**Interviewer:** The target is an MGMT family protein, with this sequence: MAAVISRSGVVSPLSNAADLVFHRLLVSANSDPTASITHVLMALSEGEVVSYGDIAADAGWPRHARLVARILAEGVPGCAWWRVVTATGRLVPGAEIRQSKLLVAEGVTVVHARVVDAPHGRFHRQRP

The starting nanobody, numbered sequentially like the target, is: EVQLVESGGGLVQAGGSLRLSCVASGITISNNALAWYRQPPGNERDWVATIDDGSTYYADSVKGRFTVSRDNAKNTLYLQMNSLEPEDTATYYCWDFDSQIWGQGTLVTVSS

Here is the predicted structure of the unmutated complex.
């Protein structure tokens, strides 16, 4: 998911007034780190497990993994929060059972509160 | 609309006990994963305890002193805090992992 072009605004395909207003709204959302991060979070699919840093990078704010963690900690209604783990696969302290149950239902392998394999994302292992 | 309202905070002497309540409205919490967090003055919010499907979990700093429980008939989450220490001074929040909603917080001050 390399959404590089829309964030930069380098190329403007806008051809009329409605496109210009739409483009301004997208640029404003992309300059707001919370909105960009929330957008990436809401786009996660079943069986996709990523790190906080992965979300930050996809949102166009690399090195802001702590901001992703803060946004999730504040609560994002409707968000698949269980799909986000640390870079080493550690689950959320205090929610390990609930998070494991949600992840396992999506085909994710969890061992001792750590994701070790997932159908998609950072923890997808090559087949032997 | 989901609302969580904490109460029961206050000033207590070190070694004392306090019971916090978190009343939920707009949802039934009996099957939810619920947690207590706390934010010491000038610090980040730290996890304290979780109850999920009858199982309870605790941060190391509170094990043996704090007990999380729920009363389904009252739609209420509790935190029983015993053997309180000045380091337990914080604003305590309840959190519902399922609805992703925080309560407003209740302040606990433990004096030496």
């Amino acid at each position: 998911m390399a959404a590089v072009i829309s964030r930069s605004g380098v190329v403007s395909p806008l051809s009329n007034a409605a496109d210009l207003v739409f483009h301004r709204l997208l640029v404003s959302a992309n300059s707001d780190p919370t909105a960009s991060i929330t957008h990436v979070l809401m786009a996660l699919s079943e069986g996709e497990v990523v790190s906080y840093g992965d979300i930050a990078a996809d949102a166009g704010w690399p090195r802001h993994a702590r901001l992703v963690a803060r946004i999730l900690a504040e609560g994002v209604p409707g968000c698949a929060w269980w799909r986000v783990v640390t870079a080493t696969g550690r689950l959320v302290p205090g929610a390990e059972i609930r998070q494991s149950k949600l992840l396992v239902a999506e085909g994710v392998t969890v061992v001792h509160a750590r994701v070790v394999d997932a159908p998609h994302g950072r923890f997808h292992r090559q087949r032997p | 609309e989901v609302q969580l309202v904490e109460s029961g905070g206050g000033l207590v002497q070190a070694g004392g006990s306090l019971r916090l309540s978190c009343v939920a409205s707009g949802i039934t919490i009996s099957n939810n994963a619920l947690a207590w967090y706390r934010q010491p003055p000038g610090n980040e919010r730290d996890w304290v305890a979780t109850i999920d499907d009858g199982s309870t979990y605790y941060a190391d700093s509170v094990k043996g002193r704090f007990t999380v429980s729920r009363d389904n008939a009252k739609n209420t989450l509790y935190l029983q805090m015993n053997s309180l220490e000045p380091e337990d001074t914080a604003t305590y929040y309840c959190w519902d992992f399922d609805s992703q909603i925080w309560g407003q917080g209740t302040l606990v001050t433990v004096s030496s």

**Designer:** All structures and binding outcomes here are computed predictions, not measurements.

**Interviewer:** What does D98L, in the binder's CDR3, do?

**Designer:** Predicted binding is much weaker. The binder's Asp98 forms a salt bridge with the target's Arg98, which happens to share its number. Leucine is similar in size but uncharged, and the variant has no reliable bound pose. That suggests the charge pair matters, and Asp98 stays.

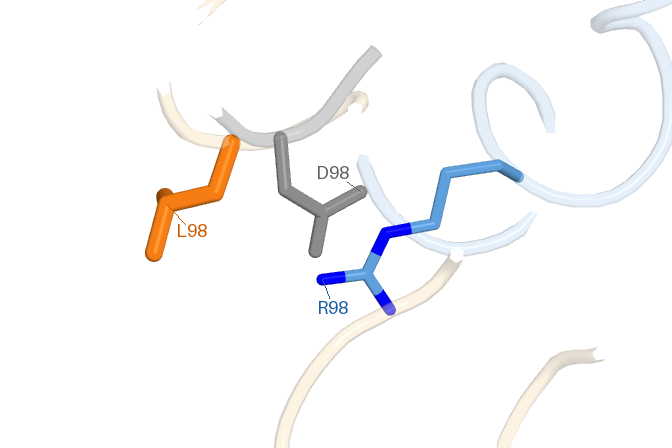
D98L is shown by target Arg98, with the old side chain gray, the new one orange and the target blue. Each close-up shows one of several predicted models, with close polar atoms joined by dashes; only those that persist from model to model count as bonds in the text.

**Interviewer:** How about A33R, in CDR1?

**Designer:** The modelled interface deteriorates sharply. The binder's Ala33 rests against target Arg98, and with arginine in its place the nanobody cannot be positioned with confidence. A long, positive side chain probably crowds and repels the target's arginine. The starting design remains the parent sequence.

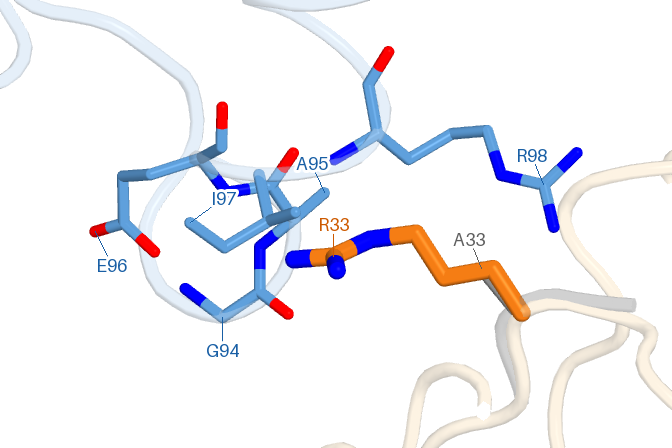
A33R is overlaid on the parent's pose, beside target residues Gly94 through Arg98.

**Interviewer:** What happens with I101F, in CDR3?

**Designer:** Predicted binding is stronger. The binder's Ile101 has no consistent contact with the target, whereas Phe101 lies against Pro77 in a target loop. Aromatic faces pair well with proline rings, which plausibly explains the gain. Elsewhere, the binder's Asp52 gains packing against target Arg98. This variant becomes the parent sequence.

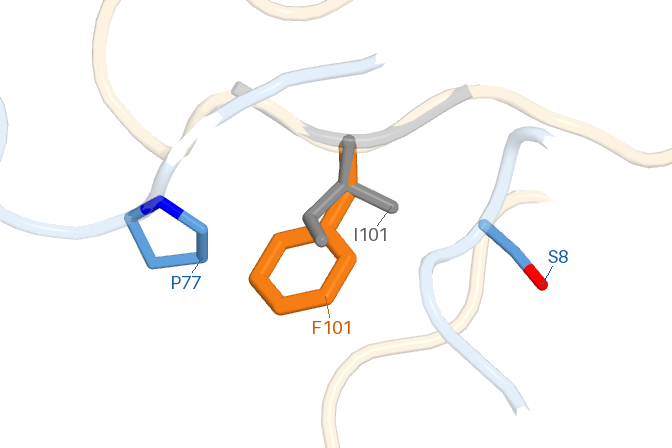
The binders before and after I101F are superimposed near target Ser8 and Pro77.

**Interviewer:** And D98R+S99Y, both in CDR3?

**Designer:** That pair makes predicted binding far weaker, so neither is kept. In the parent sequence, Asp98 pairs with target Arg98 and Ser99 only grazes target Pro77. The variant yields no trustworthy pose. Setting one positive charge against another is a likely cause, though the tyrosine's effect cannot be separated out.

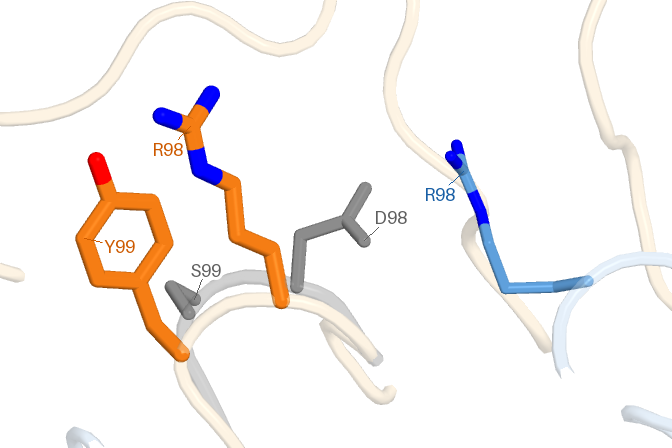
D98R+S99Y is laid onto the parent's pose, with target Arg98 drawn.

**Interviewer:** What comes of A33G+D52N, across CDR1 and CDR2?

**Designer:** There is a large deterioration in the modelled interface, and the parent sequence stands. Both original residues engage target Arg98: Ala33 through packing, and Asp52 through packing, a salt bridge and a hydrogen bond to its backbone. Glycine removes a methyl group and asparagine removes a charge. Either loss could explain why the variant's placement is uncertain.

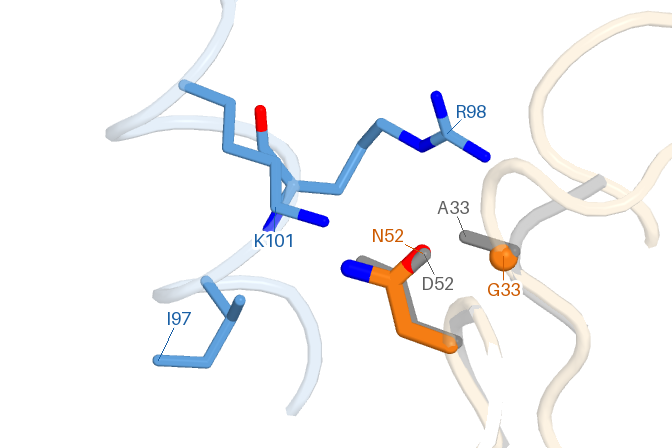
A33G+D52N is overlaid on the parent's pose near target Ile97, Arg98 and Lys101.

**Interviewer:** How does F97Q, in CDR3, fare?

**Designer:** It is predicted to bind much more weakly. The binder's Phe97 sits against target Trp81, Gly94 and Ala95, while its backbone hydrogen-bonds to Trp81. Glutamine could in principle keep that bond, yet no dependable pose emerges, so the missing nonpolar bulk is the likelier problem. Phe97 is retained.

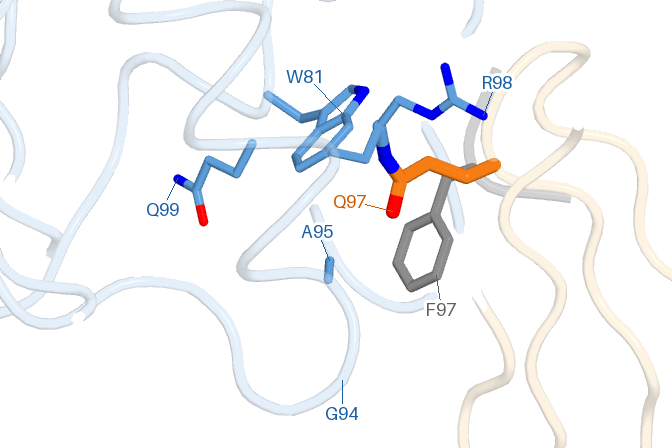
F97Q is shown among target Trp81, Gly94, Ala95, Arg98 and Gln99.

**Interviewer:** What about N32D+D98N, in CDR1 and CDR3?

**Designer:** Predicted binding weakens greatly, and both changes are dropped. The pair removes the charge that binder Asp98 offers target Arg98 and adds one at binder position 32, which only brushes that arginine in the parent sequence. No convincing complex results. An acid at 32 apparently cannot stand in for one at 98, although it may also do harm of its own.

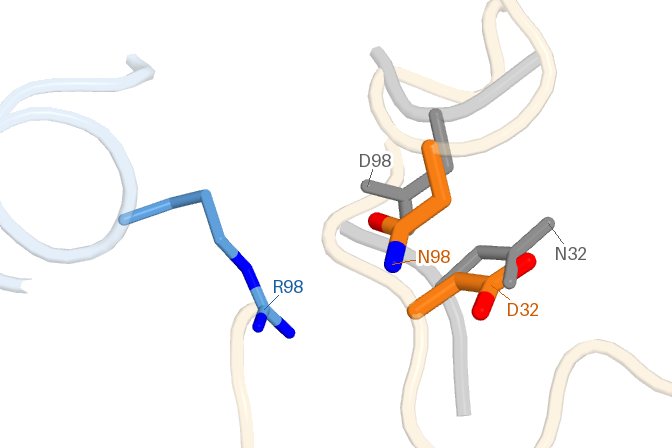
N32D+D98N is drawn with target Arg98.

**Interviewer:** What is the result of N32H+D53P, in CDR1 and CDR2?

**Designer:** Predicted binding is much stronger, making this the parent sequence. The binder's His32, like the asparagine before it, hardly meets target Arg98. Pro53 gives up the salt bridge from Asp53 to target Lys101 and only skims Arg98 and Lys101. Meanwhile, the binder's Tyr57 gains packing against target Gly94 and hydrogen bonds to the backbones of Gly94 and Glu96. Proline restricts the backbone and may settle CDR2 into a useful shape, but this variant alone cannot divide the credit.

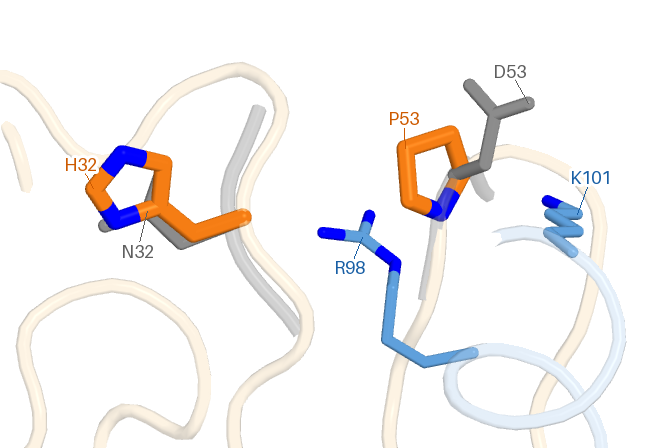
N32H+D53P is shown beside target Arg98 and Lys101.

**Interviewer:** Where does P53F+W95F, in CDR2 and CDR3, lead?

**Designer:** The modelled interface deteriorates greatly, so the parent sequence is unchanged. Locally, little differs: the binder's Phe53 stays at the fringe of target Arg98 and Lys101, and Phe95 meets target Gly75 as Trp95 does. The binder's Trp102 gains a hydrogen bond to the backbone of target Glu74, but Tyr57 loses its recently gained contacts with target Gly94 and Glu96. This fits a role for proline in shaping CDR2, though the smaller ring at 95 may also contribute.

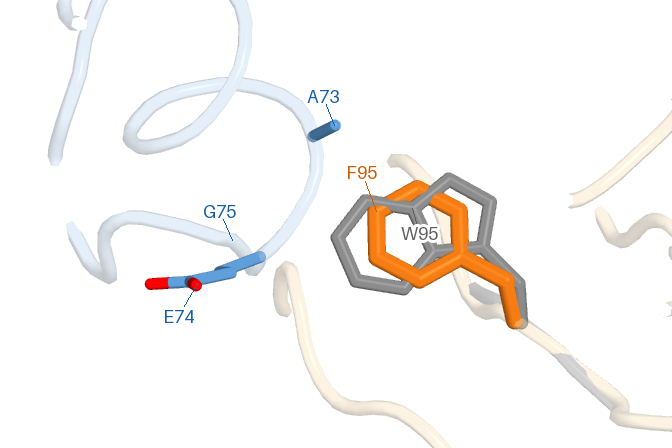
The W95F change is shown with target Ala73, Glu74 and Gly75.

**Interviewer:** And P53D alone, which restores the aspartate while keeping His32?

**Designer:** Predicted binding is weaker. The salt bridge to target Lys101 returns, but the binder's Asn31 loses its backbone hydrogen bond to target Arg98, and Tyr57 loses its hydrogen bond and packing with target Gly94. This isolates a benefit from Pro53, which stays. Its likely influence on loop shape seems to be worth more than that salt bridge.

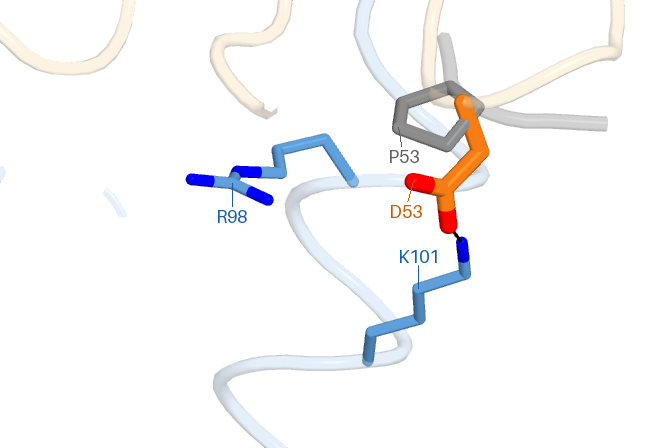
P53D is shown next to target Arg98 and Lys101.

**Interviewer:** What does D98E do in CDR3?

**Designer:** It leaves predicted binding far weaker. Glutamate keeps the negative charge that binder Asp98 presents to target Arg98, but it is one methylene longer, and the variant has no well-defined pose. Charge alone is evidently insufficient, and the reach of the side chain probably matters too. Asp98 is kept.

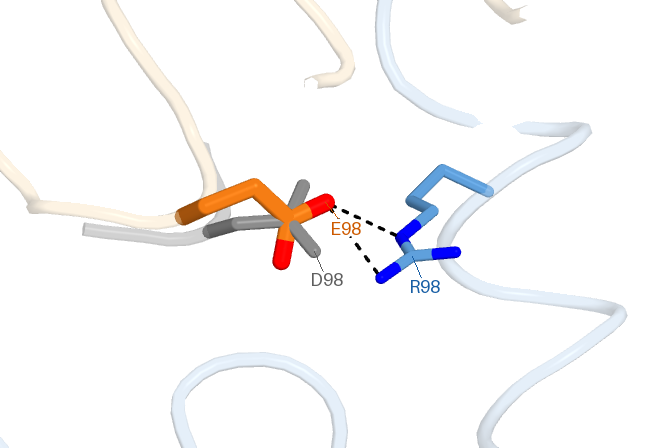
D98E is drawn beside target Arg98.

**Interviewer:** And D98Y at the same position?

**Designer:** The modelled interface deteriorates severely, and the change is discarded. An aromatic ring can stack on arginine, but nothing suggests that this replaces the salt bridge to target Arg98, since the binder cannot be placed reliably. Tyrosine lacks the charge and may also be too bulky.

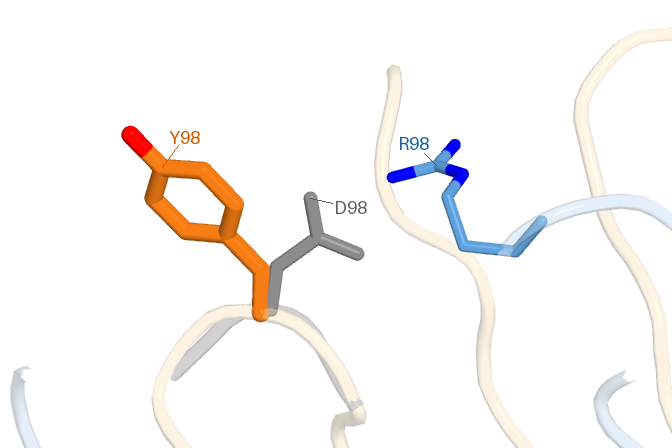
D98Y is overlaid on the parent's pose by target Arg98.

**Interviewer:** How does Q100R, also in CDR3, turn out?

**Designer:** Much weaker binding is predicted. The binder's Gln100 nestles among target Gly75, Val76, Pro77 and Trp81 and hydrogen-bonds to the backbone of Val76. Arginine gives no credible bound arrangement, perhaps because a longer, charged group cannot fit where the neutral amide does. Gln100 remains.

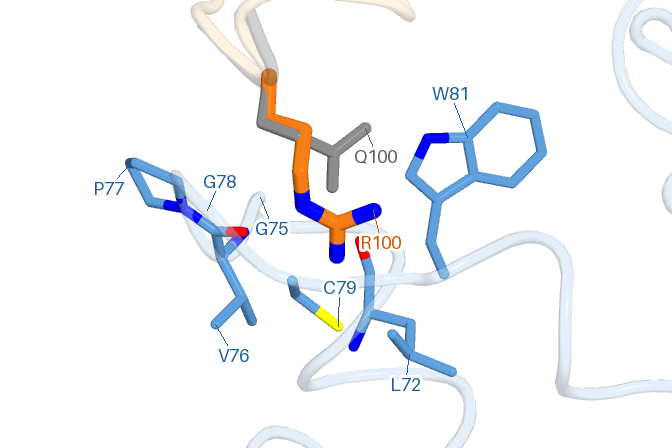
Q100R is laid onto the parent's pose among target Leu72, Gly75 through Cys79, and Trp81.

**Interviewer:** What about F97M in that loop?

**Designer:** Predicted binding weakens, so Phe97 stays. Met97 keeps the backbone hydrogen bond to target Trp81 and the packing against Trp81 and Ala95, and it also reaches target Arg98. The binder's Tyr37 and Trp47 gain contacts with target Pro93, and its Trp95 with target Trp81. Against that, binder Asn31 loses its hydrogen bond to target Arg98, Asp52 its packing there, and Tyr57 its hydrogen bond to target Glu96. These mixed contacts do not clearly explain the result, though a flexible chain may fill the site less well than a rigid ring.

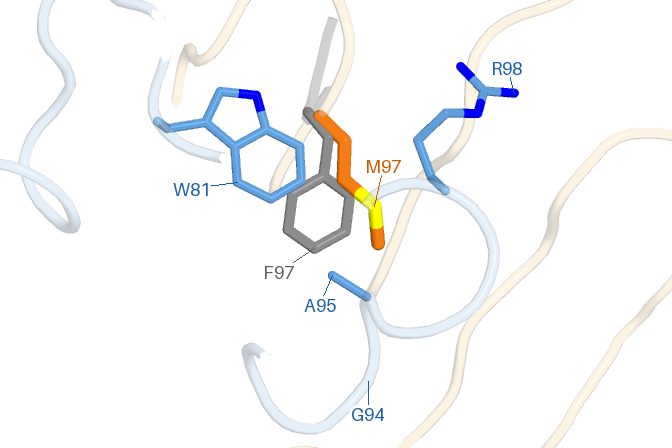
F97M is shown with target Trp81, Gly94, Ala95 and Arg98.

**Interviewer:** What follows from Y57T, in CDR2?

**Designer:** The modelled interface improves, and the change joins the parent sequence. The binder's Tyr57 hydrogen-bonds to the backbones of target Gly94, Glu96 and Ile97 and leans on Gly94 and Ile97. Thr57 makes only glancing contact with those last two, while the backbone of binder Pro53 gains a hydrogen bond to target Lys101. The smaller residue may let CDR2 sit more comfortably, but the contacts alone do not account for the gain.

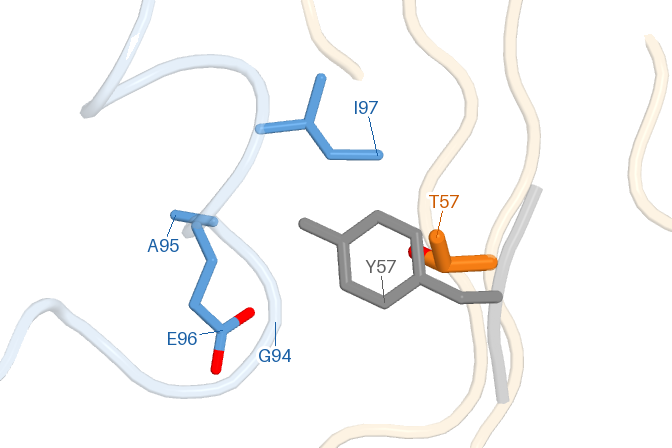
Y57T is shown beside target Gly94, Ala95, Glu96 and Ile97.

**Interviewer:** And D98S, in CDR3?

**Designer:** Predicted binding falls steeply, and the parent sequence keeps Asp98. Serine is small and polar, but it cannot reproduce the salt bridge to target Arg98, which probably explains why the binder has no assured pose.

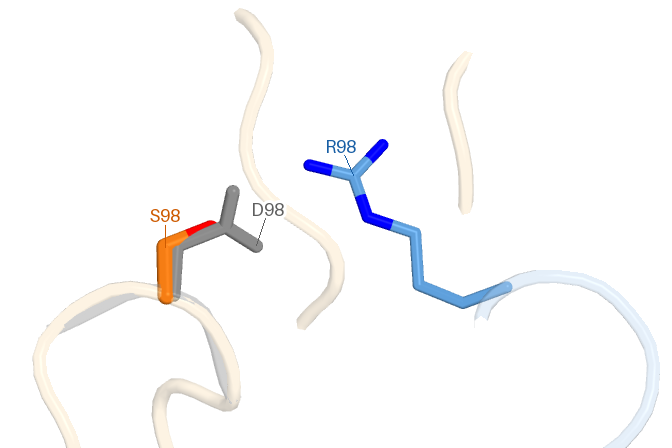
D98S is overlaid on the parent's pose next to target Arg98.

**Interviewer:** Which design is best overall?

**Designer:** The one carrying N32H+D53P+Y57T+I101F. It has a confidently modelled interface and much stronger predicted binding than the start. Its sequence is: EVQLVESGGGLVQAGGSLRLSCVASGITISNHALAWYRQPPGNERDWVATIDPGSTTYADSVKGRFTVSRDNAKNTLYLQMNSLEPEDTATYYCWDFDSQFWGQGTLVTVSS

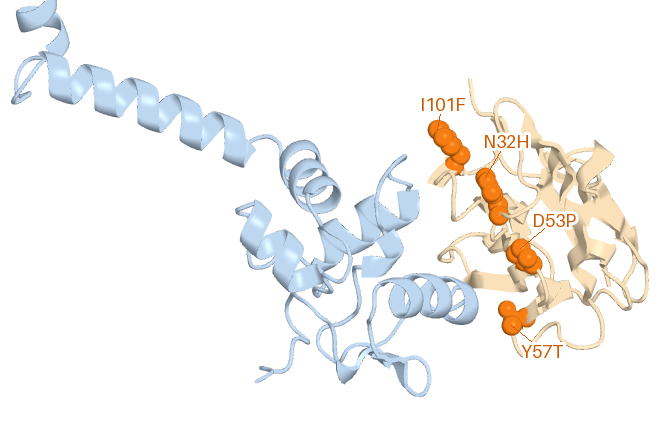
The whole final complex is shown with the target pale blue, the binder pale orange and the side chains that differ from the start as orange spheres.

**Interviewer:** What does this target want from a binder?

**Designer:** The predictions favor a close, acidic fit around target Arg98. The binder's Asp98 and Asp52 form salt bridges with it, small Ala33 sits against it, and the Asn31 backbone adds a hydrogen bond. The evidence is firmest at binder position 98, where even glutamate is strongly disfavored. Asp52, which also pairs with target Lys101, is changed only alongside Ala33, so its own importance is less certain.

Around target Gly75 to Pro77 and Trp81, they favor aromatic rings and a neutral amide: binder Phe97 against Trp81, Phe101 against Pro77, and Gln100 bonded to the Val76 backbone. The binder's Trp95 and Trp102 cover target Ala73 to Gly75, and its Trp47 and Thr50 meet target Gly94, though none of these is varied alone. In CDR2, proline is preferred at 53 and threonine at 57, even though the residues they replace make more direct contacts. His32 is carried along without clear evidence of its own benefit.

The predictions argue against replacing binder Asp98, putting arginine at 33 or 100, or trading the ring at 97 for a polar or flexible chain. They also caution against judging a change by its contacts alone, since an added salt bridge can accompany weaker predicted binding.